Nanobody substitutions at the strand and loop surface of a BON domain

The target is a BON domain-containing protein, and the sequence used here may represent only one domain of it. BON domains are small folds found in many bacterial proteins. The binder is a nanobody, a single antibody domain of 122 residues. Numbering is sequential along each chain as shown, so it does not follow an antibody numbering scheme.

Target sequence: MSEINVSAEDGYEPGLYEIRLKGHLDTRWADQFEGMSFTHESDGTTLLSGLVADQAALHGMLRKVRDLVLPLVSVIQVDRKQVED

Starting binder sequence: QVQLVESGGGVVQAGGSLRLSCAASGSLANVVDFAWYRQAPGNVRRLVAAITADGLRANYEDSVRGRFTISRDNAENTVSLQMNSLKPEDTAIYYCNVVKRDPTTKEYYDSWGQGTQVTVSS

Modelled complex:
Amino acid sequence: MSEINVSAEDGYEPGLYEIRLKGHLDTRWADQFEGMSFTHESDGTTLLSGLVADQAALHGMLRKVRDLVLPLVSVIQVDRKQVED
Amino acid sequence: QVQLVESGGGVVQAGGSLRLSCAASGSLANVVDFAWYRQAPGNVRRLVAAITADGLRANYEDSVRGRFTISRDNAENTVSLQMNSLKPEDTAIYYCNVVKRDPTTKEYYDSWGQGTQVTVSS
Repeated sequence: MSEINVSAEDGYEPGLYEIRLKGHLDTRWADQFEGMSFTHESDGTTLLSGLVADQAALHGMLRKVRDLVLPLVSVIQVDRKQVED
Repeated sequence: QVQLVESGGGVVQAGGSLRLSCAASGSLANVVDFAWYRQAPGNVRRLVAAITADGLRANYEDSVRGRFTISRDNAENTVSLQMNSLKPEDTAIYYCNVVKRDPTTKEYYDSWGQGTQVTVSS
């Protein structure tokens, strides 16, 4: 069991984030979200996912989300699993 | 499974340029990001740059913004890092990374290359 990631220094850890919006975000807005991929889910949500370098980058991303008309459903940091298993 | 092979590392004088390349093979469906990380001896591995699977949106750490450019060649399944205006503090092992999302389980997986050494002399 590795608990080291919990104690890692703030601002140095890259994180993989999911930001979920209710509704269908027009892909013309994609340029506003550096480093994020867009997926339109079958449940009617838009998923933004990608690597975010630090907390400042995350807050900048969330500010851009705030300016959208679509409701924010969730923001989560997701773990990654090793493929070679 | 994804296999990643980095190339293009070497020794270069400060102010110089290098271009790293990462050849990706295997199952490349559902890629979220390709990325370059670097690790100096005794330090943690840190994100340098990331690019979305379609090659259109890039993200950089502050210390390399404006000097480094990540790009993807969809036809060749390669990811490149153009490094300009190199500084001694850029000296590190550079690693290629890919992150995929399984659309069924919604879990994320990553794979890493073996690394390529970049050394910038003053």

The poses and rankings described below all come out of structure prediction; none of them has been measured.

The site on the target combines strands with the loops beside them. Leu16, Glu18, Glu41, Ser49, Leu51, Arg80 and Lys81 lie in strands, while Glu34, Gly35 and Met36 form part of a loop, and Ala30 and Asp31 belong to a helix. The surface is therefore mixed: greasy patches sit between acidic residues (Glu18, Glu34, Glu41) and basic ones (Arg80, Lys81). In the starting model, the binder's third loop (CDR3) covers the strands around Leu16, Glu18 and Arg80, and its second loop (CDR2) faces Gly35, Met36 and Leu51. The first loop (CDR1) reaches Ser37, Ser49 and Leu51. Each round below is compared with the baseline, the best design so far.

1. The first round combines Val32Asn + Thr52Leu + Asp110Trp. In the baseline, Val32 of CDR1 makes a backbone hydrogen bond to the target's Ser37 and rests on Ser49. Thr52 of CDR2 lies against Gly35 and Met36. Asp110 of CDR3 forms a salt bridge with the target's Arg80 and pairs through its backbone with Lys81 and Val83. The triple variant scores below the baseline, which stays unchanged. The model does not place the new side chains reliably, so their contacts cannot be read. Nor can the loss be assigned to any one of the three substitutions.

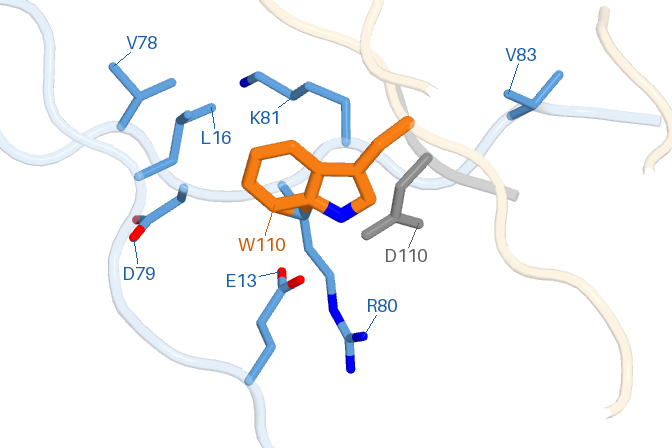
Close-up of Asp110Trp near the target's Arg80, Lys81 and Val83, with the old side chain in gray, the new one in orange and target residues in blue. The close-ups each come from a single predicted structure, whose polar contacts are dashed; the text goes by what most predictions agree on, which may be fewer bonds.

2. Tyr108Asn changes a residue near the centre of CDR3. Tyr108 touches the target's Leu16, Glu18, Ser49, Val78 and Arg80, hydrogen-bonds to Glu18, and pairs backbone to backbone with Lys81. With asparagine in its place, the design falls far below the baseline and is not carried forward. No trustworthy pose is available for the variant. A likely reason is that asparagine is smaller and lacks the aromatic ring, so it cannot cover the same mixed surface.

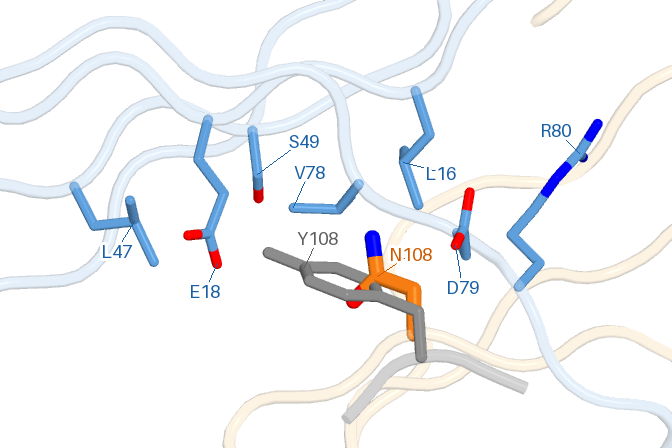
Close-up of Tyr108Asn, laid onto the earlier design's pose, with the target's Leu16, Glu18, Ser49 and Arg80 among the residues drawn.

3. Ala53Gly removes a methyl group from CDR2, at a position with no steady contact to the target. The variant scores above the baseline and becomes the new one. Gly53 itself comes only marginally close to the target's Ser37, but the model shows gains nearby: the binder's Arg57 now rests on Phe38, and Asn59 lies against Glu34. In CDR3, Asn97 gains a hydrogen bond to Arg80. The smaller residue may give the loop room to settle, although this is an inference from the neighbouring contacts.

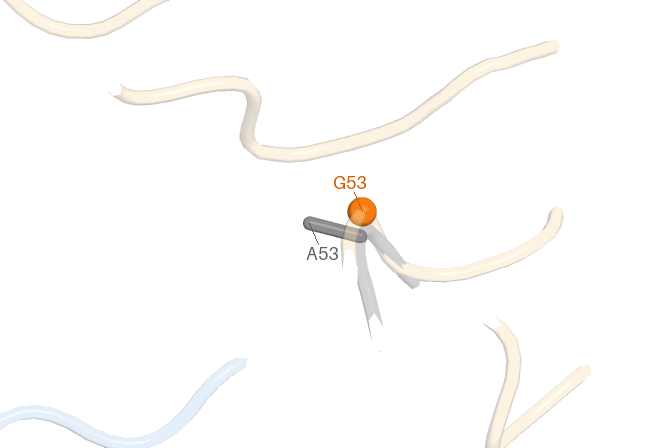
Close-up of Ala53Gly, where no target residue is close enough to be drawn.

4. Arg101Ser alters a charged CDR3 residue. Arg101 forms salt bridges with the target's Glu18 and Glu41, though it also sits near Arg20, which carries the same charge. The serine variant scores below the baseline, so Arg101 is retained. Ser101 has no steady contact with the target; in addition, Asn97 loses its hydrogen bond to Arg80 and Tyr108 no longer touches Ser49. The probable cause is the loss of a positive charge facing two acidic residues.

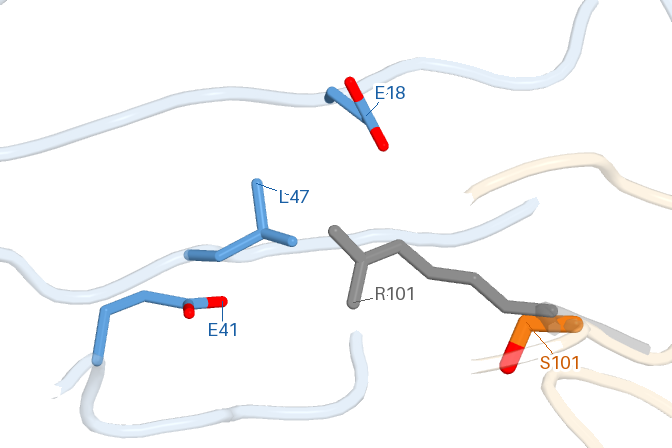
Close-up of Arg101Ser with the target's Glu18, Glu41 and Leu47.

5. Thr52Ser trims a CDR2 side chain that lies against the target's Gly35 and Met36. This substitution scores above the baseline and is carried forward. Ser52 makes only light contact with Gly35, Met36 and Ser37, yet its neighbours gain: Gly53 now forms a backbone hydrogen bond to Ser37, while Arg57 touches Asp31 and pairs backbone to backbone with Gly35. One reading is that the smaller serine lets this part of the loop approach the target more closely.

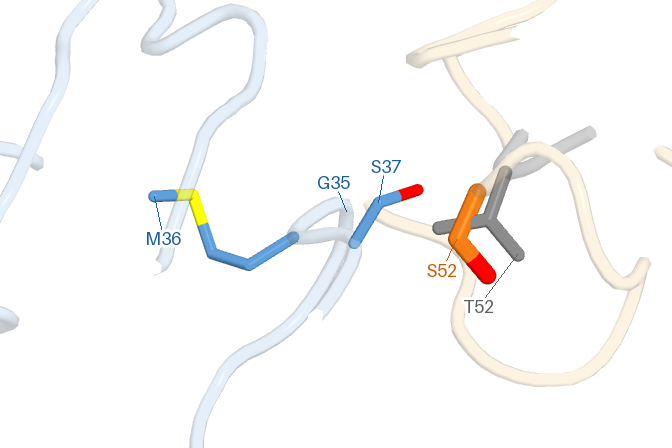
Close-up of Thr52Ser with the target's Gly35, Met36 and Ser37.

6. Asp110Ile replaces an acidic CDR3 residue with a greasy one. Asp110 touches the target's Arg80, forms a salt bridge with it, and pairs through its backbone with Lys81. The variant scores about level with the baseline, which is kept. Ile110 rests on Arg80 and Gln82 and pairs through its backbone with both Lys81 and Val83, while Glu107 gains contact with Lys81. Against this, Asp33 loses its hydrogen bond to the backbone of Leu51, Leu47 of the binder leaves Ala53, and Ala50 leaves Leu51. The new contacts may roughly offset the lost salt bridge and the losses elsewhere.

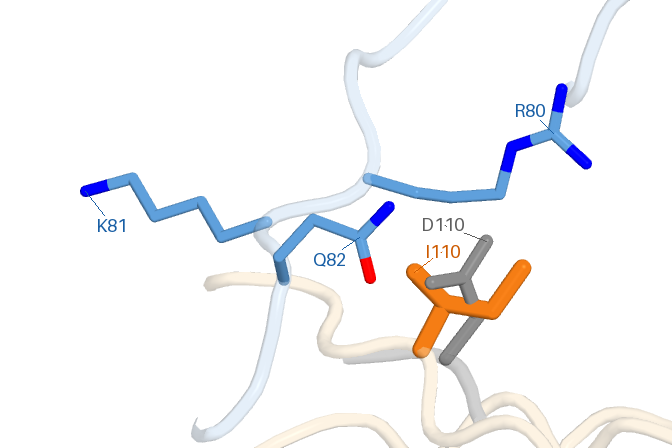
Close-up of Asp110Ile with the target's Arg80, Lys81 and Gln82.

7. Tyr109Arg exchanges an aromatic CDR3 residue for a positively charged one. Tyr109 lies against the target's Lys81 and Val83. The result scores below the baseline, and tyrosine stays. Arg109 reaches the same two residues, but elsewhere Arg57 loses contact with Asp31 and Asn59 loses its hydrogen bond to the backbone of Glu34. The likely problem is charge, since arginine places a second positive group beside Lys81.

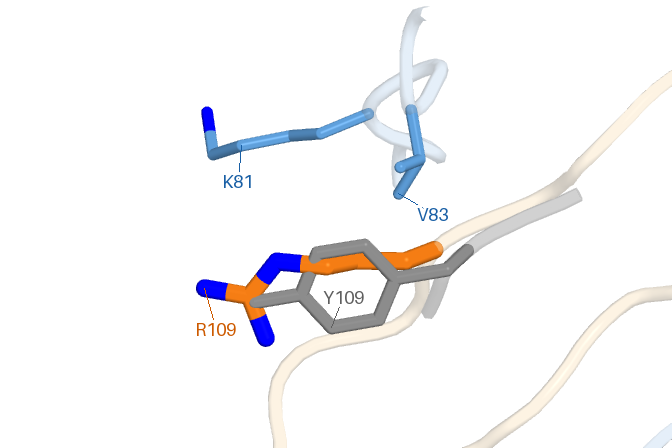
Close-up of Tyr109Arg with the target's Lys81 and Val83.

8. Asp110Tyr returns to the position examined in round 6, where aspartate holds its salt bridge with the target's Arg80 and its backbone pairing with Lys81. Tyrosine scores below the baseline and is not kept. Tyr110 touches Arg80, Lys81 and Gln82 and pairs through its backbone with Lys81 and Val83. Elsewhere, the binder's Leu47 loses contact with Leu51, and Asn59 loses its hydrogen bond to the backbone of Glu34. Isoleucine also lacks the charge yet holds level, so the missing salt bridge cannot be the whole explanation; the greater bulk of tyrosine may contribute.

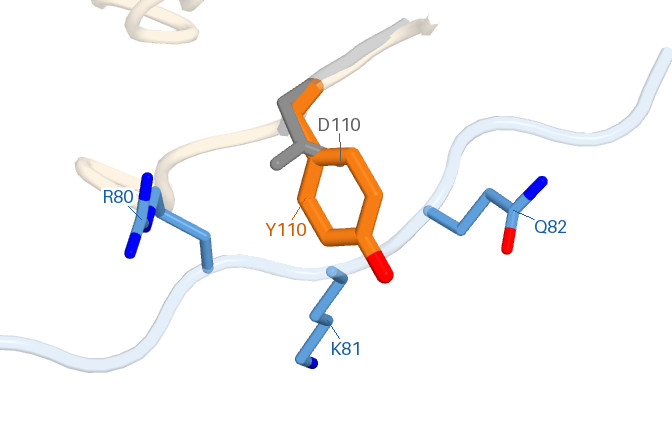
Close-up of Asp110Tyr with the target's Arg80, Lys81 and Gln82.

9. Asn59Tyr places an aromatic ring near the end of CDR2. Asn59 hydrogen-bonds to the backbone of the target's Glu34 and Leu51 and rests on Glu34. Tyrosine scores above the baseline and becomes part of the new one. Tyr59 lies against Glu34 and Ala53, and the framework residue Tyr37 gains contact with Pro14. Some contacts disappear: Ala50 leaves Leu51, Arg57 leaves Glu34 and Tyr108 leaves Arg80. The larger aromatic surface plausibly outweighs the two lost hydrogen bonds.

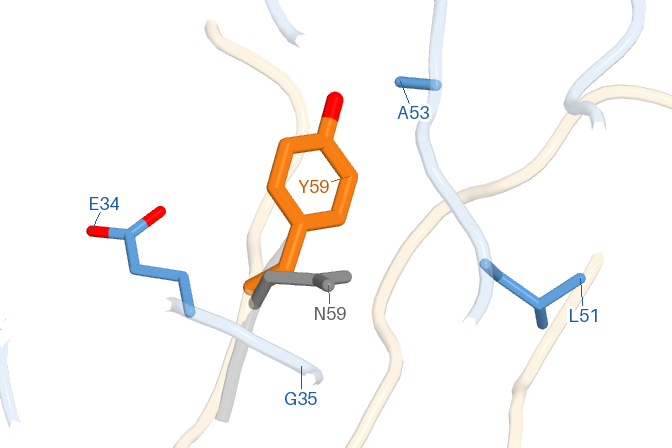
Close-up of Asn59Tyr with the target's Glu34, Gly35, Leu51 and Ala53.

10. Tyr108Trp tests a second replacement at the central CDR3 position. In the current baseline, Tyr108 touches the target's Leu16, Glu18, Ser49 and Val78, hydrogen-bonds to Glu18 and pairs backbone to backbone with Lys81. The tryptophan variant drops far below the baseline, which again stands. Trp108 preserves the side-chain contacts and the bond to Glu18, but the backbone pairing with Lys81 is gone. Tryptophan is larger than tyrosine, and its extra bulk may be what disturbs that pairing.

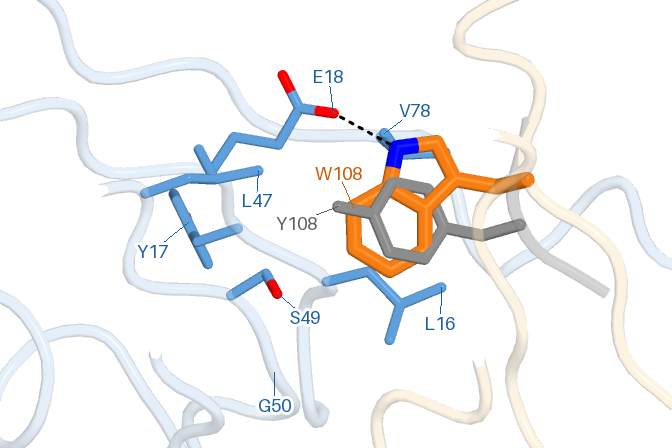
Close-up of Tyr108Trp with the target's Leu16, Glu18, Ser49 and Val78 among the residues drawn.

11. This round joins Asp33Asn + Val99Ile + Thr104Val. Asp33 in CDR1 hydrogen-bonds to the backbone of the target's Leu51 and rests on that residue. Val99 in CDR3 touches Leu16, whereas Thr104 has no steady contact. Together the three substitutions score above the baseline, and all are carried forward. Asn33 now hydrogen-bonds to the backbone of both Gly35 and Leu51, and Ile99 reaches Leu16, Leu51 and Arg80. Val104 still makes no steady contact. Lys106 gains a salt bridge with Glu41, while Leu47 of the binder leaves Ala53. The larger greasy side chain at 99 may help, but the round does not separate its effect from the others.

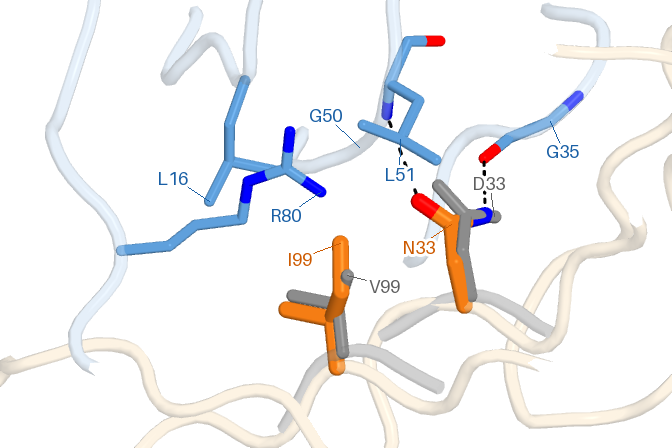
Close-up of Asp33Asn and Val99Ile with the target's Leu16, Gly35, Leu51 and Arg80 among the residues drawn.

12. Leu56Ala + Arg57Tyr + Tyr59Asn changes three CDR2 positions together. Leu56 has no steady contact. Arg57 touches the target's Ala30, Asp31 and Phe38, pairs backbone to backbone with Gly35, and hydrogen-bonds to the backbone of Met36. Tyr59 rests on Glu34 and Ala53. The combination scores far below the baseline and is dropped. Ala56 remains without contact; Tyr57 touches Ala30, Asp31 and Glu34 and hydrogen-bonds to the backbone of Asp31; Asn59 hydrogen-bonds to the backbone of Leu51. Tyr37 exchanges its contact with Pro14 for a hydrogen bond to Arg80, and Leu47 regains Ala53. Losing the positive charge at 57 and the aromatic ring at 59 may both matter, but their shares cannot be separated.

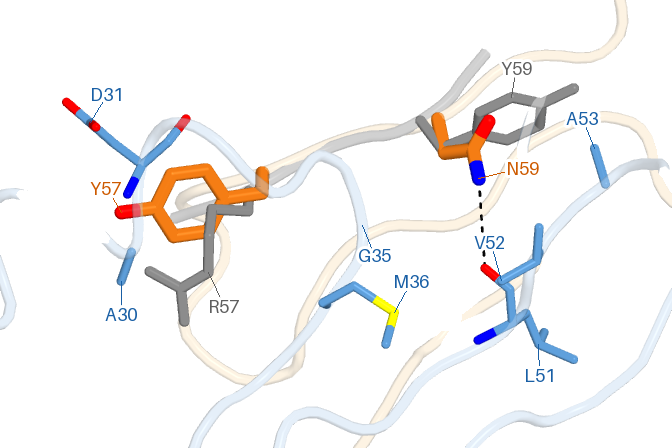
Close-up of Arg57Tyr and Tyr59Asn with the target's Ala30, Asp31, Met36 and Ala53 among the residues drawn.

13. Ser111Ala removes a hydroxyl group at the end of CDR3, where Ser111 only brushes the target's Val83. The variant is level with the baseline, and serine is retained. Ala111 has no steady contact, although Tyr37 and Asn97 each gain a hydrogen bond to Arg80. The small effect is consistent with a small change in a side chain that contributes little contact.

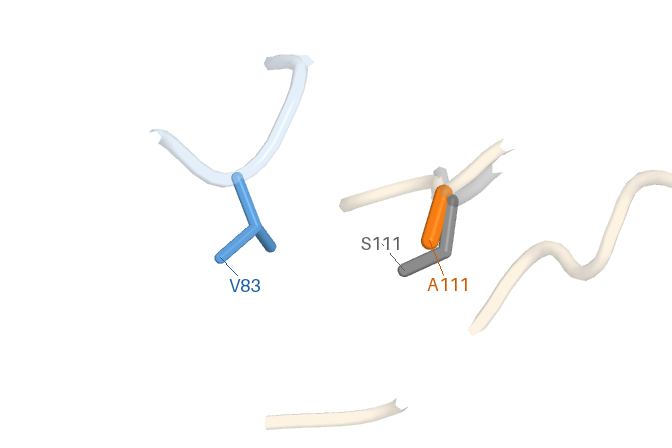
Close-up of Ser111Ala with the target's Val83.

14. Ser52Thr restores the original residue at position 52 within the changed design. Ser52 lies against the target's Ser37. Threonine scores below the baseline, so serine remains. Thr52 touches Gly35 and Met36 instead, while Gly53 loses its backbone hydrogen bond to Ser37 and Arg57 its backbone pairing with Gly35. As in round 5, the smaller side chain appears to suit this stretch better.

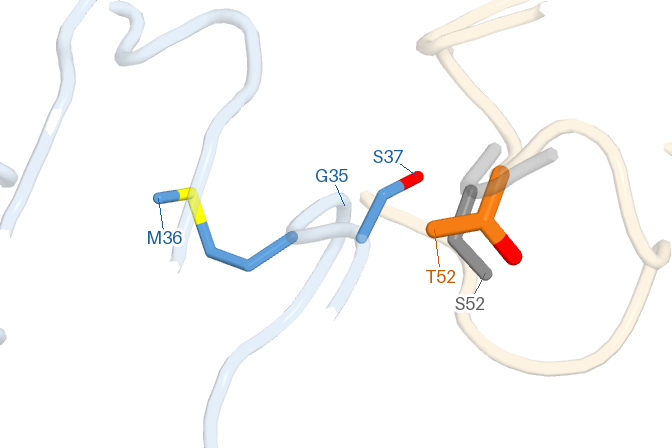
Close-up of Ser52Thr with the target's Gly35, Met36 and Ser37.

15. Tyr59Arg replaces the ring that rests on the target's Glu34 and Ala53 with a positive charge. The design scores below the baseline, leaving Tyr59 in place. Arg59 keeps contact with Glu34 but loses Ala53, and the model shows no salt bridge despite the opposite charges. Tyr37 gains a hydrogen bond to Arg80. Losing the aromatic surface probably costs more than the added charge returns.

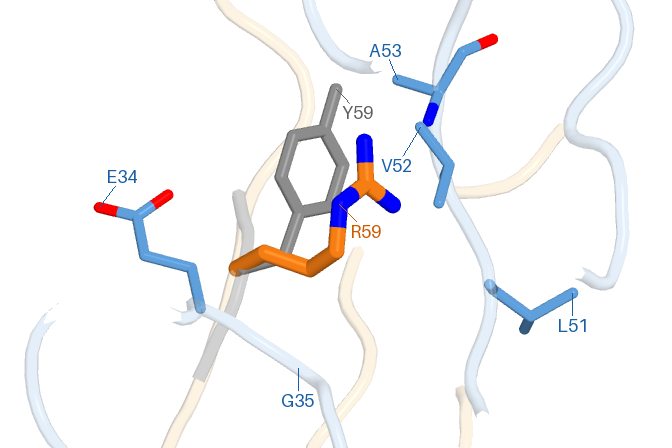
Close-up of Tyr59Arg with the target's Glu34, Gly35, Leu51 and Ala53 among the residues drawn.

16. Gly53Ser adds a small polar side chain where glycine makes a backbone hydrogen bond to the target's Ser37. The variant scores far below the baseline, and glycine is kept. Ser53 preserves the backbone bond and adds a side-chain hydrogen bond to Ser37; Tyr37 also gains one to Arg80. These contacts do not explain the large drop. At most, they suggest that any side chain here carries a cost that the contact list does not show.

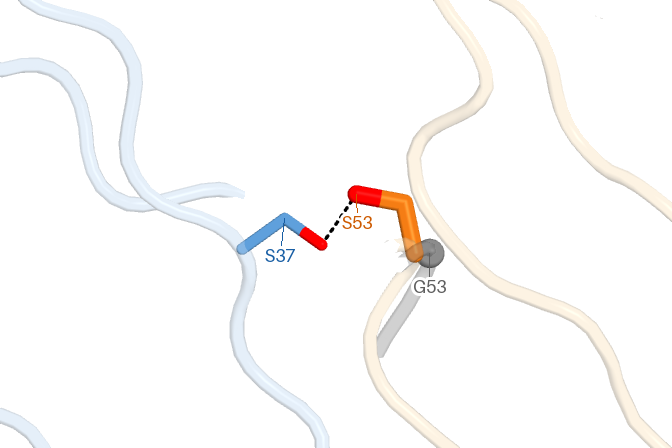
Close-up of Gly53Ser with the target's Ser37.

The overall best is the design established in round 11. It differs from the start by Asp33Asn + Thr52Ser + Ala53Gly + Asn59Tyr + Val99Ile + Thr104Val. It scores far above the starting design, and its interface is predicted with confidence.

Final binder sequence: QVQLVESGGGVVQAGGSLRLSCAASGSLANVVNFAWYRQAPGNVRRLVAAISGDGLRAYYEDSVRGRFTISRDNAENTVSLQMNSLKPEDTAIYYCNVIKRDPVTKEYYDSWGQGTQVTVSS

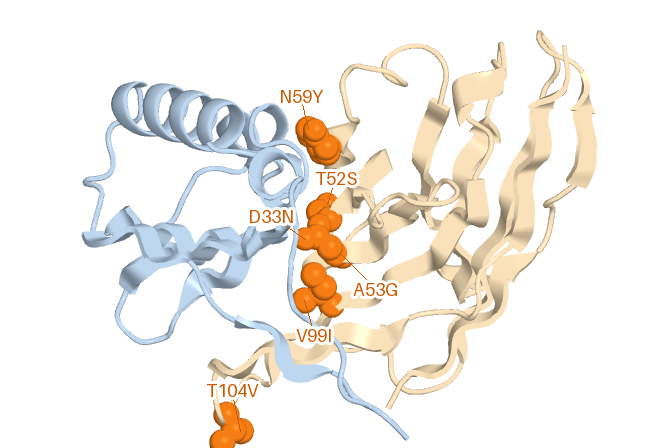
The whole final complex, with the target in pale blue, the binder in pale orange and the side chains that differ from the start as orange spheres.

What this target wants, as far as the predictions show, is a CDR3 that matches its mixed strand surface. They favor tyrosine at 108, where both a smaller polar residue and a larger aromatic one score far lower. They also favor a positive charge at 101, facing Glu18 and Glu41, and an uncharged aromatic residue rather than arginine at 109, beside Lys81. Position 110 is more tolerant: aspartate pairs with Arg80 and isoleucine holds level, but tyrosine scores lower.

In CDR2, the predictions favor small residues at 52 and 53, with serine better than threonine at the first and glycine better than alanine or serine at the second. At 59 they favor tyrosine over asparagine and arginine. Arg57 makes several contacts around Asp31 and Met36, but its replacement is tested only in combination, so its own importance remains uncertain. The same caution applies to asparagine at 33, isoleucine at 99 and valine at 104, which are favored only as a set. The salt bridge between the binder's Arg65 and the target's Glu34 persists in the final model, but no substitution tests it.

The main things to avoid are extra bulk at 52 and 53, added positive charge beside Lys81, and loss of the tyrosine at 108. Round 16 adds a broader caution: an extra modelled hydrogen bond does not guarantee a better predicted binder.